Shaping a minibinder against a NACHT-associated domain

We start with a helical minibinder of 78 residues, lying against a NACHT C-terminal Alpha/Beta domain-containing protein from Microcoleaceae, possibly just one domain of it.

Target: MGTIKPPNILTQTYPLPINIQSLADETNTSAIYQELCTLIYSLALPDTDIPTVSNFAQLKQQIINAKKQLQKPHLALILHDCKPHPPLLTCCRKIADAKLGLHILWITDEPLEAPLRGFPPSQDNLLGVIQNWLEEC

Starting binder: MSEKAEKLKERLKRRVELVKKSTAHNEELKQMGIFLQLLVDVYFSEDSNPKINPEKKKKEFNDYLKAYEEKKEEVEKQ

Predicted complex (target, then binder):
Amino acid sequence: MGTIKPPNILTQTYPLPINIQSLADETNTSAIYQELCTLIYSLALPDTDIPTVSNFAQLKQQIINAKKQLQKPHLALILHDCKPHPPLLTCCRKIADAKLGLHILWITDEPLEAPLRGFPPSQDNLLGVIQNWLEEC
Amino acid sequence: MSEKAEKLKERLKRRVELVKKSTAHNEELKQMGIFLQLLVDVYFSEDSNPKINPEKKKKEFNDYLKAYEEKKEEVEKQ
Repeated sequence: MGTIKPPNILTQTYPLPINIQSLADETNTSAIYQELCTLIYSLALPDTDIPTVSNFAQLKQQIINAKKQLQKPHLALILHDCKPHPPLLTCCRKIADAKLGLHILWITDEPLEAPLRGFPPSQDNLLGVIQNWLEEC
Repeated sequence: MSEKAEKLKERLKRRVELVKKSTAHNEELKQMGIFLQLLVDVYFSEDSNPKINPEKKKKEFNDYLKAYEEKKEEVEKQ
């Protein structure tokens, strides 16, 4: 099992790797939700104006809209380059618990508890384990 | 942070940019380009984990790039 798996087509899930270093020192919940929205739209829908959000309910609406425009029932965030910290963990847990087809995987050395899932950057066959996780969404 | 690792990072970044320019019309190729970019960002960041073996990670990147090139050739022969 040390070989990289062949490419896998995920017709129901849109993978979105996101560098969240910009959130490393952010403790304001509204700013966290806005930055996540900004990063998602900038990467997945670059031709769409970035919506303004200030709370989880507004983020939820914009994620529903993004999935509709992408024509995918699932959006999978693959977060990297940020050590988890309590305000960000709280926001990410709320997203994971909402069951709106927005899934979170975190590339980090820090241990994560359910419902959050993660792998260290040094993970053997990192793409393979990410692809397996994407299939479970 | 070695000069050799920085040169490798820049070479791989250029290859990923070429991949991204060529993938807009095929969903599978687009996904493969996304993952190639993720590998560059995670494996070769300036803050990379000391436990990351760069030669092993370079091999993983090159194996996936080869899989991308094979898929691209398959798509273009349609």

The binder's second helix makes most of the contact. Its Phe35, Leu38, Leu39 and Val42 cover a largely nonpolar patch formed by the target's strands (Pro15, Pro17, Ile78, His80, Ile107) and a helix bearing Leu127 and Leu134. A binder loop passes the target's Pro121 and Ser122, and the third helix adds a salt bridge from Lys56 to the target's Asp124.

Every structure and outcome here is a computer's prediction, and none is a laboratory measurement. Each variant is built on the best design so far, the incumbent, and compared with it. Swaps always name binder residues.

Variant 1. K30F with F35L leaves predicted affinity about the same. At position 35, leucine keeps the target's Leu127 and picks up Gln131, but gives up Pro15 and Leu134. Phe30 finds no lasting partner, where lysine only brushed the target's Tyr14. An aromatic ring at 35 seems dispensable, but neither swap is kept.

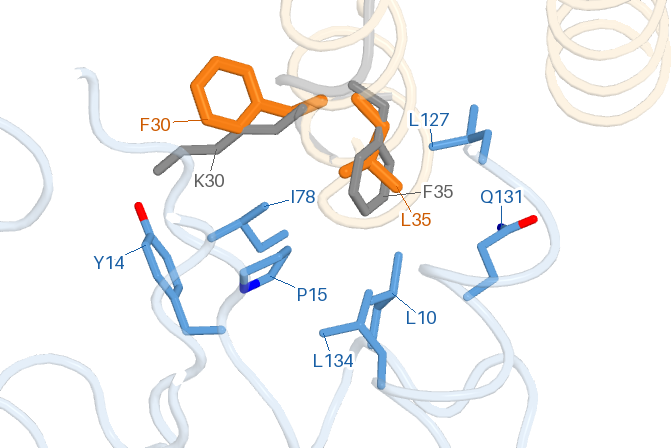
F35L and K30F near the target's Tyr14, Pro15 and Leu127, with old side chains gray, new ones orange and target residues blue. In every panel, a dashed line is a polar contact in that particular model; the text follows the consensus of the predictions, so the two can differ.

Variant 2. With E28D, K30G, L39Y and D41A, the modelled interaction gets weaker. The shorter Asp28 hardly reaches the target's Ile9, though Tyr39 holds Leu127 and adds Ile4, and Ala41 still meets His80. The binder shifts, losing its Lys56 salt bridge. Glycine may also loosen the helix, but we cannot single out one swap.

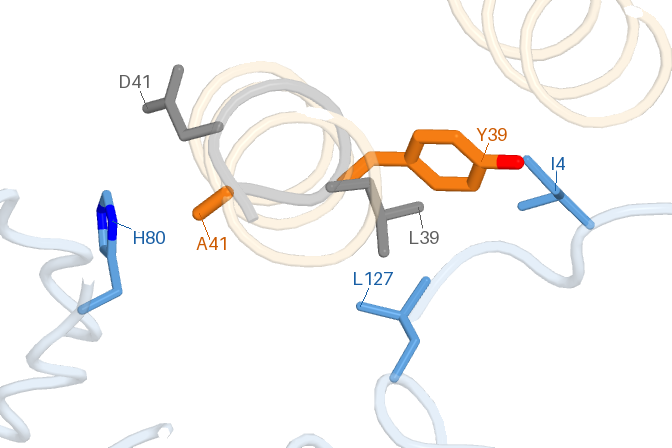
L39Y and D41A with the target's Ile4, His80 and Leu127.

Variant 3. The combination Q31Y, D41Y, K56E and A67L underperforms in silico. Tyr31 trades glutamine's hydrogen bond to the backbone of the target's Leu10 for packing against Leu10, Tyr14 and Pro15. Tyr41 lets go of His80, and Leu67 only grazes the target. Glu56 cannot pair with the acidic Asp124. The new packing apparently fails to cover these losses.

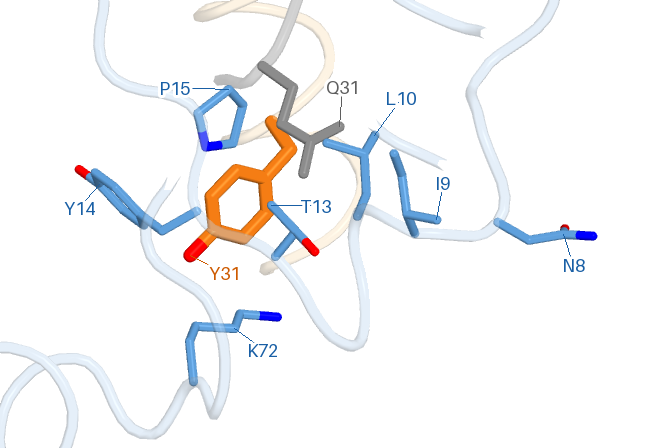
Q31Y among the target's Leu10, Tyr14 and Pro15.

Variant 4. L38H and D41E together are expected to reduce affinity. Leu38 rested on the target's Pro17 and Ile78, whereas histidine keeps only Pro17, and Glu41 has just a slight touch on His80. The binder moves, and its Phe35 leaves the target's Leu127. A polar ring is probably a poor match for this greasy strand surface.

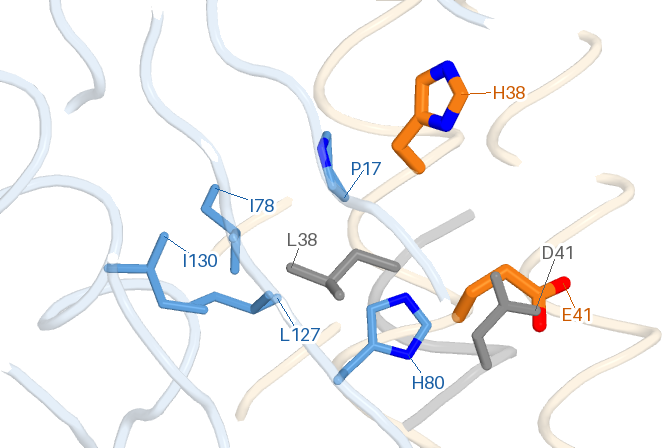
L38H and D41E beside the target's Pro17, Ile78 and His80.

Variant 5. Pairing K30F with E60Q gives lower predicted affinity. The model cannot place this binder reliably, so there are no new contacts to read. Glu60 lay against the target's Ile4, but that contact also vanishes in variant 1 at no overall cost. The cause remains unclear.

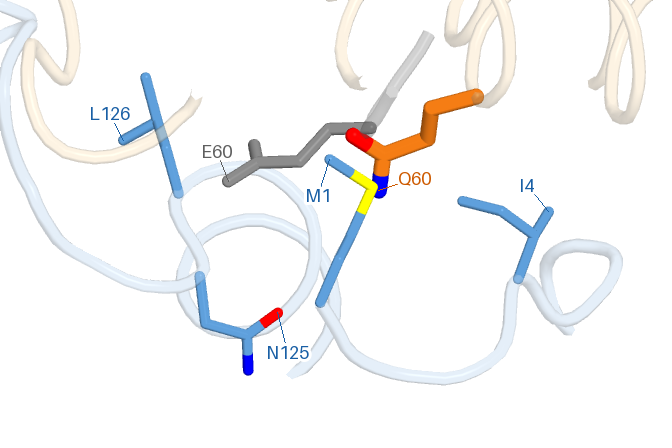
E60Q near the target's Ile4, Asn125 and Leu126.

Variant 6. Under E27T and L38Y, the modelled interface deteriorates sharply. No dependable pose emerges. Glu27 was only at the fringe, near the target's Tyr14 and Lys72, while Leu38 was central. As with histidine, I suspect a bulky, partly polar ring fits badly over Pro17 and Ile78, although neither swap at 38 is tested alone.

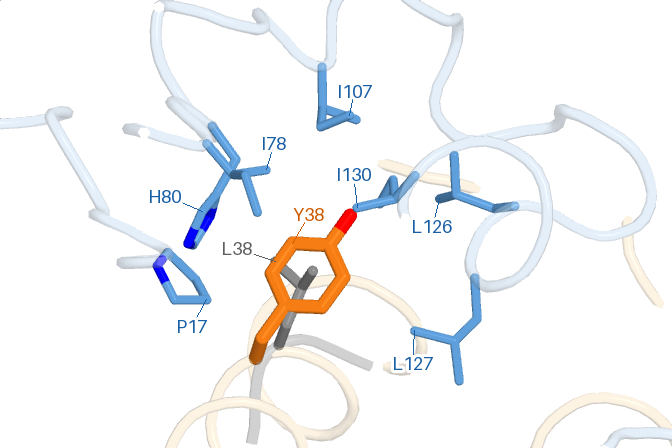
L38Y with the target's Pro17, Ile78, His80 and Ile107.

Variant 7. Predicted affinity is much lower with E27G and E60P. The binder's placement is again uncertain. Both glutamates had modest contacts, but both sit in helices. Glycine makes a helix floppier and proline breaks its backbone hydrogen bonding, so the damage may be to the binder's own fold.

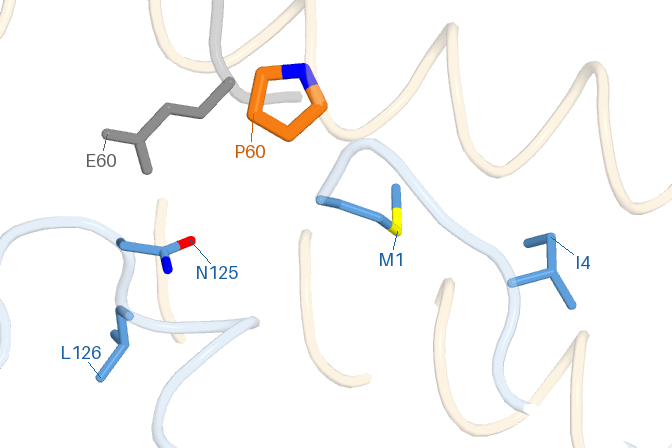
E60P near the target's Ile4, Asn125 and Leu126.

Variant 8. Q31R plus F35I is expected to reduce affinity greatly. Without a trustworthy pose, we can only reason from what is replaced: Gln31's bond to the target's Leu10 backbone, and Phe35's packing on Pro15, Leu127 and Leu134. Arginine may be too long here, and isoleucine, branching next to the backbone, may be the wrong shape.

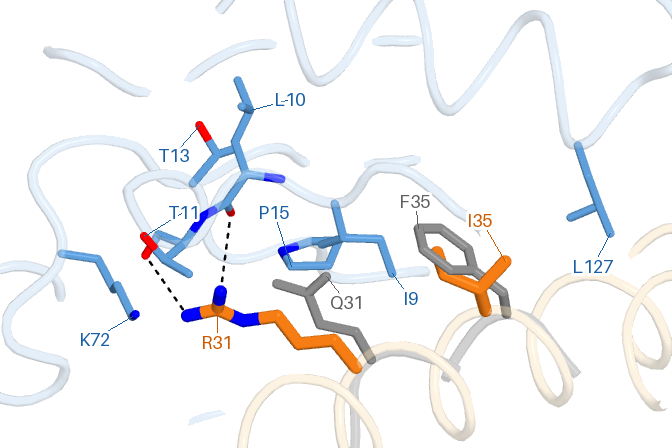
Q31R and F35I with the target's Leu10, Pro15 and Leu127.

Variant 9. With F35L and D47M, the modelled interaction gets much stronger. Leu35 retains only the target's Leu127, and loop position 47 has no stable contact before or after. Elsewhere, the binder's Leu38 reaches Ile107 and its Ser45 meets Asp81. Since F35L made no difference alongside K30F, D47M may matter, perhaps by removing negative charge near the target's Asp81 and Asp109. This becomes the incumbent, carrying both swaps.

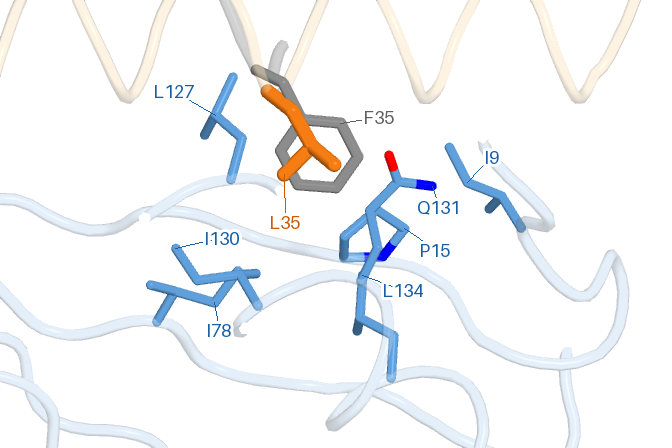
F35L with the target's Pro15, Leu127, Gln131 and Leu134.

Variant 10. S48N and E60H bring no real change in predicted affinity. In the incumbent, Glu60 lies on the target's Asn125 and hydrogen bonds to the Leu126 backbone. Histidine keeps both and adds packing and a backbone bond at Leu127. Position 48 stays uninvolved. The binder's Leu38 loses Ile107 and its Lys57 loses a bond to Gln123, which may cancel the gain. The incumbent stays.

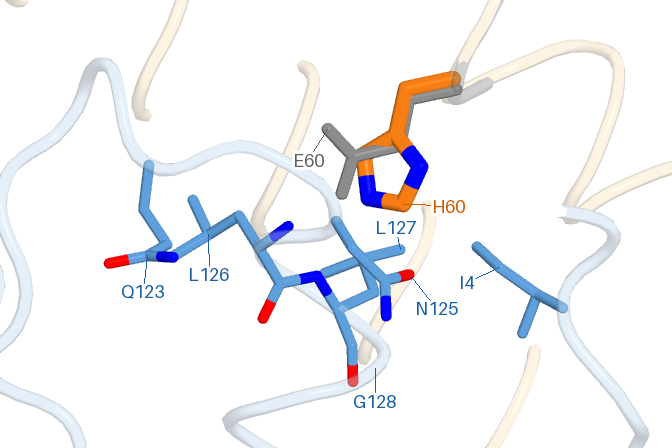
E60H beside the target's Asn125, Leu126 and Leu127.

Variant 11. Y43K combined with E60H underperforms badly in silico. Lys43 gains a hydrogen bond to the backbone of the target's Pro121, but His60 now scarcely touches Asn125, and the binder's loop loses contacts with Asp81 and Asp109. Because E60H was tolerated a moment ago, suspicion falls on Y43K. Tyr43 has no firm target contact in the incumbent, so it may brace the binder itself.

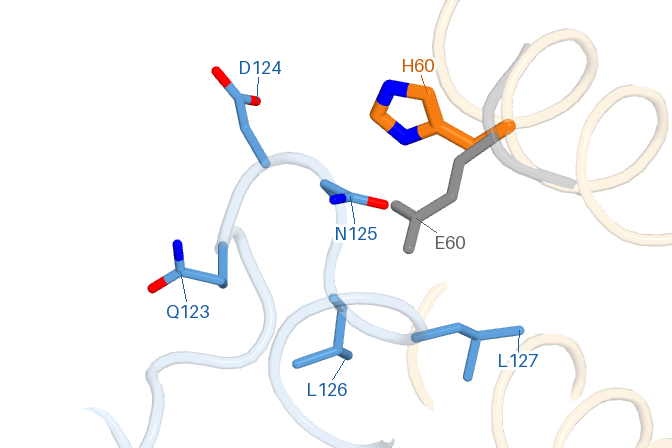
E60H with the target's Asp124, Asn125, Leu126 and Leu127.

Variant 12. The swaps L35F, K56Q, E60L and Y64F make the modelled interaction far weaker. Phe35 touches more of the target than leucine did, but the third helix gives up polar links: 56 to Asp124, 60 to the Leu126 backbone, and 64 to Gln131. Leu60 and Phe64 settle near the target's Ile4 as the pose shifts. Those polar groups plausibly help hold the helix in register.

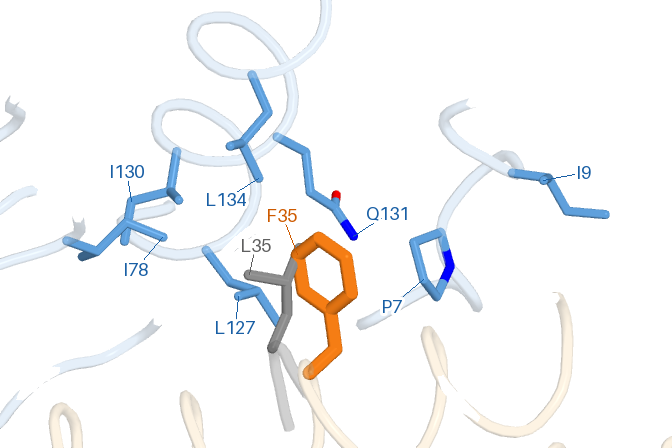
L35F with the target's Pro7, Leu127, Gln131 and Leu134.

Variant 13. For E27G, E28K, L36A and K56D, predicted affinity is lower. Two salt bridges disappear, from the binder's Glu27 to the target's Lys72 and from its Lys56 to Asp124. Lys28 and Ala36 make only glancing contact, and Leu35 slips off the target's Leu127. Lost charge pairing and lost packing could both contribute.

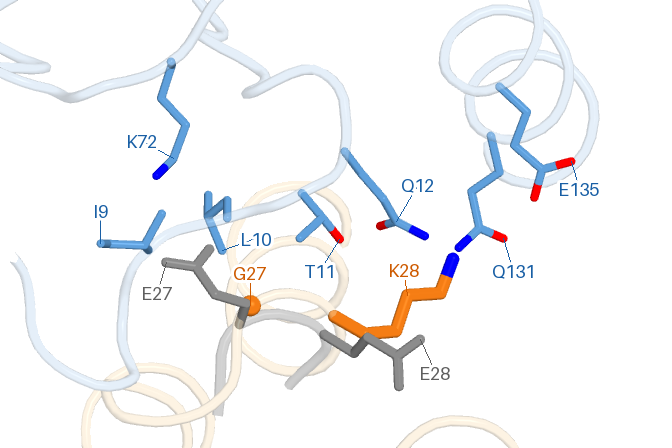
E28K and E27G near the target's Lys72, Gln131 and Glu135.

Variant 14. With Q31T, I34T, E55K and E60H, the modelled interface improves. Thr31 gives up the backbone bond but packs against the target's Leu10 and Pro15, and Thr34 keeps Pro17. Lys55 stays clear of the target. His60 packs on Asn125 and Leu127 and bonds to the backbone at Leu126 and Leu127, as in variant 10, so it probably is not the whole explanation. The gain comes despite losing the Lys56 salt bridge, and all four swaps enter the incumbent.

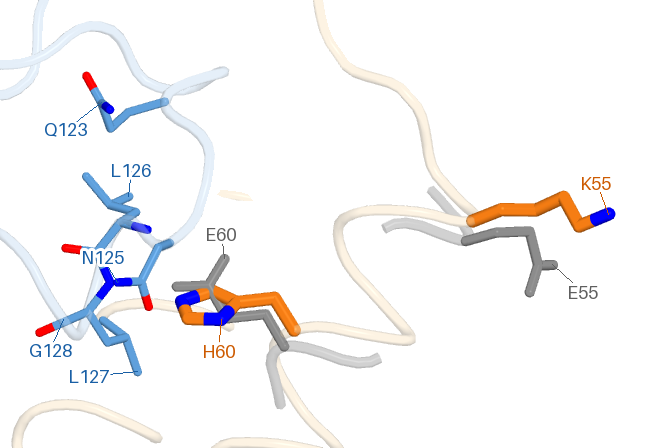
E60H and E55K with the target's Asn125, Leu126 and Leu127.

Variant 15. L39F with I52L performs about equally in silico. Phe39 covers the target's Leu127 as leucine did, and Leu52 takes over isoleucine's place on Pro121 and Ser122. Both positions seem to accept another nonpolar side chain without benefit, and the incumbent stands.

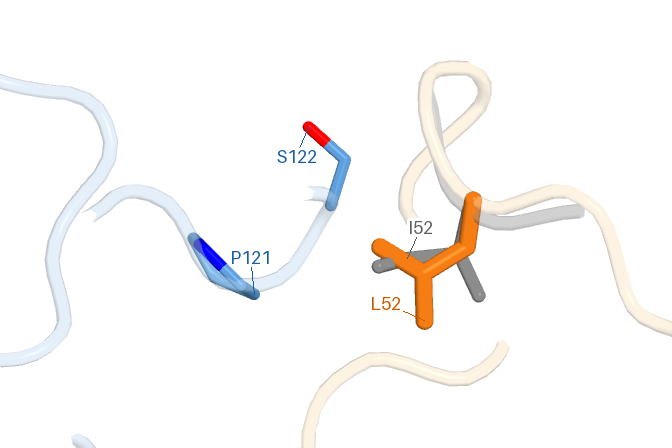
I52L against the target's Pro121 and Ser122.

Variant 16. After T31W, T34W, K51R and Y64I, predicted affinity is far lower. No convincing pose is found. The threonines sat against the target's Leu10, Pro15 and Pro17, where a pair of tryptophans may simply lack room. Ile64 also cannot make tyrosine's hydrogen bond to Gln131, while position 51 was marginal.

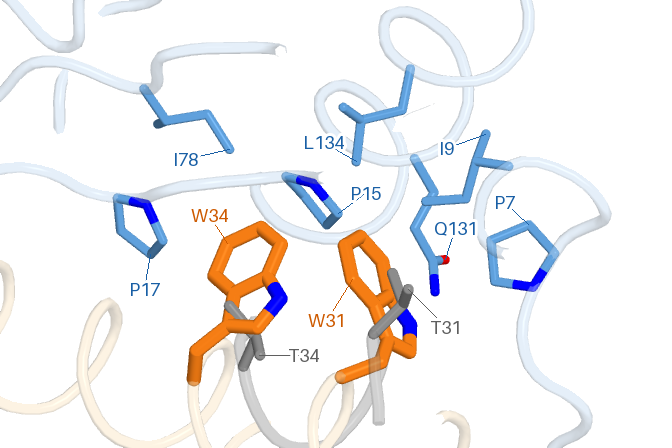
T31W and T34W near the target's Pro15, Pro17 and Ile78.

Variant 17. E46P and K51Q are expected to enhance affinity. Neither new residue holds on to the target. Glu46 packed on Pro121 but sat close to the like-charged Asp109, and Lys51 had only faint contacts. Now the binder's Ser45 hydrogen bonds to the target's Asp81, Met47 packs against it, and Ser48 meets Pro121, though some other contacts lapse. Relieved repulsion and a stiffer loop are plausible reasons. Both swaps are kept.

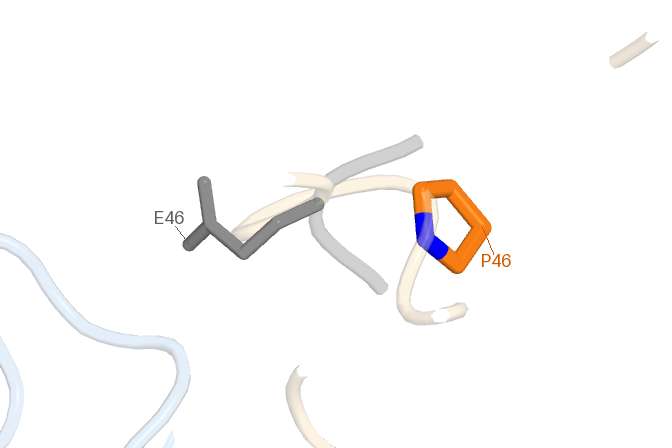
E46P, with the old binder laid onto the new pose and no target residue near enough to draw.

The best design overall is variant 17, with a confidently modelled interface and much higher predicted affinity than the start. It carries Q31T, I34T, F35L, E46P, D47M, K51Q, E55K and E60H.

Final binder: MSEKAEKLKERLKRRVELVKKSTAHNEELKTMGTLLQLLVDVYFSPMSNPQINPKKKKKHFNDYLKAYEEKKEEVEKQ

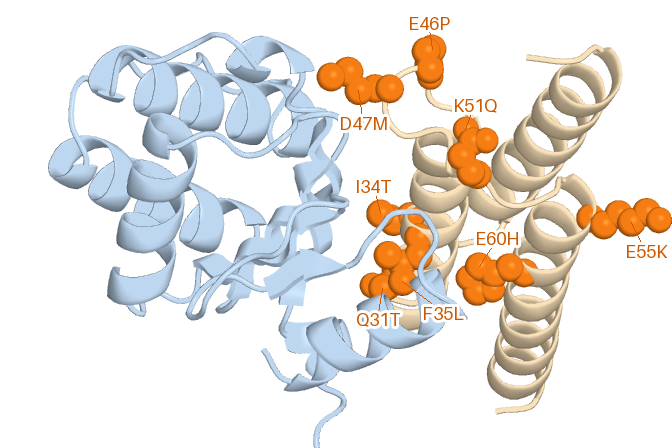
The whole final complex, with the target pale blue, the binder pale orange and side chains that differ from the start as orange spheres.

So what does this target want? The predictions favor a nonpolar core on the binder's second helix. Leu35 lies against the target's Leu127, Ile130, Gln131 and Leu134, Leu38 on Pro17, Ile78, His80 and Ile107, Leu39 on Leu127, and Val42 on His80, Ile107 and Pro121. Compact threonines at 31 and 34 suit the target's Pro15 and Pro17.

Around that core, they favor well-placed polar groups: Glu27 paired with the target's Lys72, His60 bonded to the backbone at Leu126 and Leu127, and Tyr64 bonded to Gln131. The loop fares best without acids at 46 and 47, with Ser45 and Ser48 bonding to the target's Asp81.

They argue against polar rings at 38, bulky side chains at 31 and 34, lysine in place of Tyr43, glycine or proline within the helices, and stripping the polar groups from 60 and 64. Since the swaps always come in groups, these preferences remain inferences about individual positions.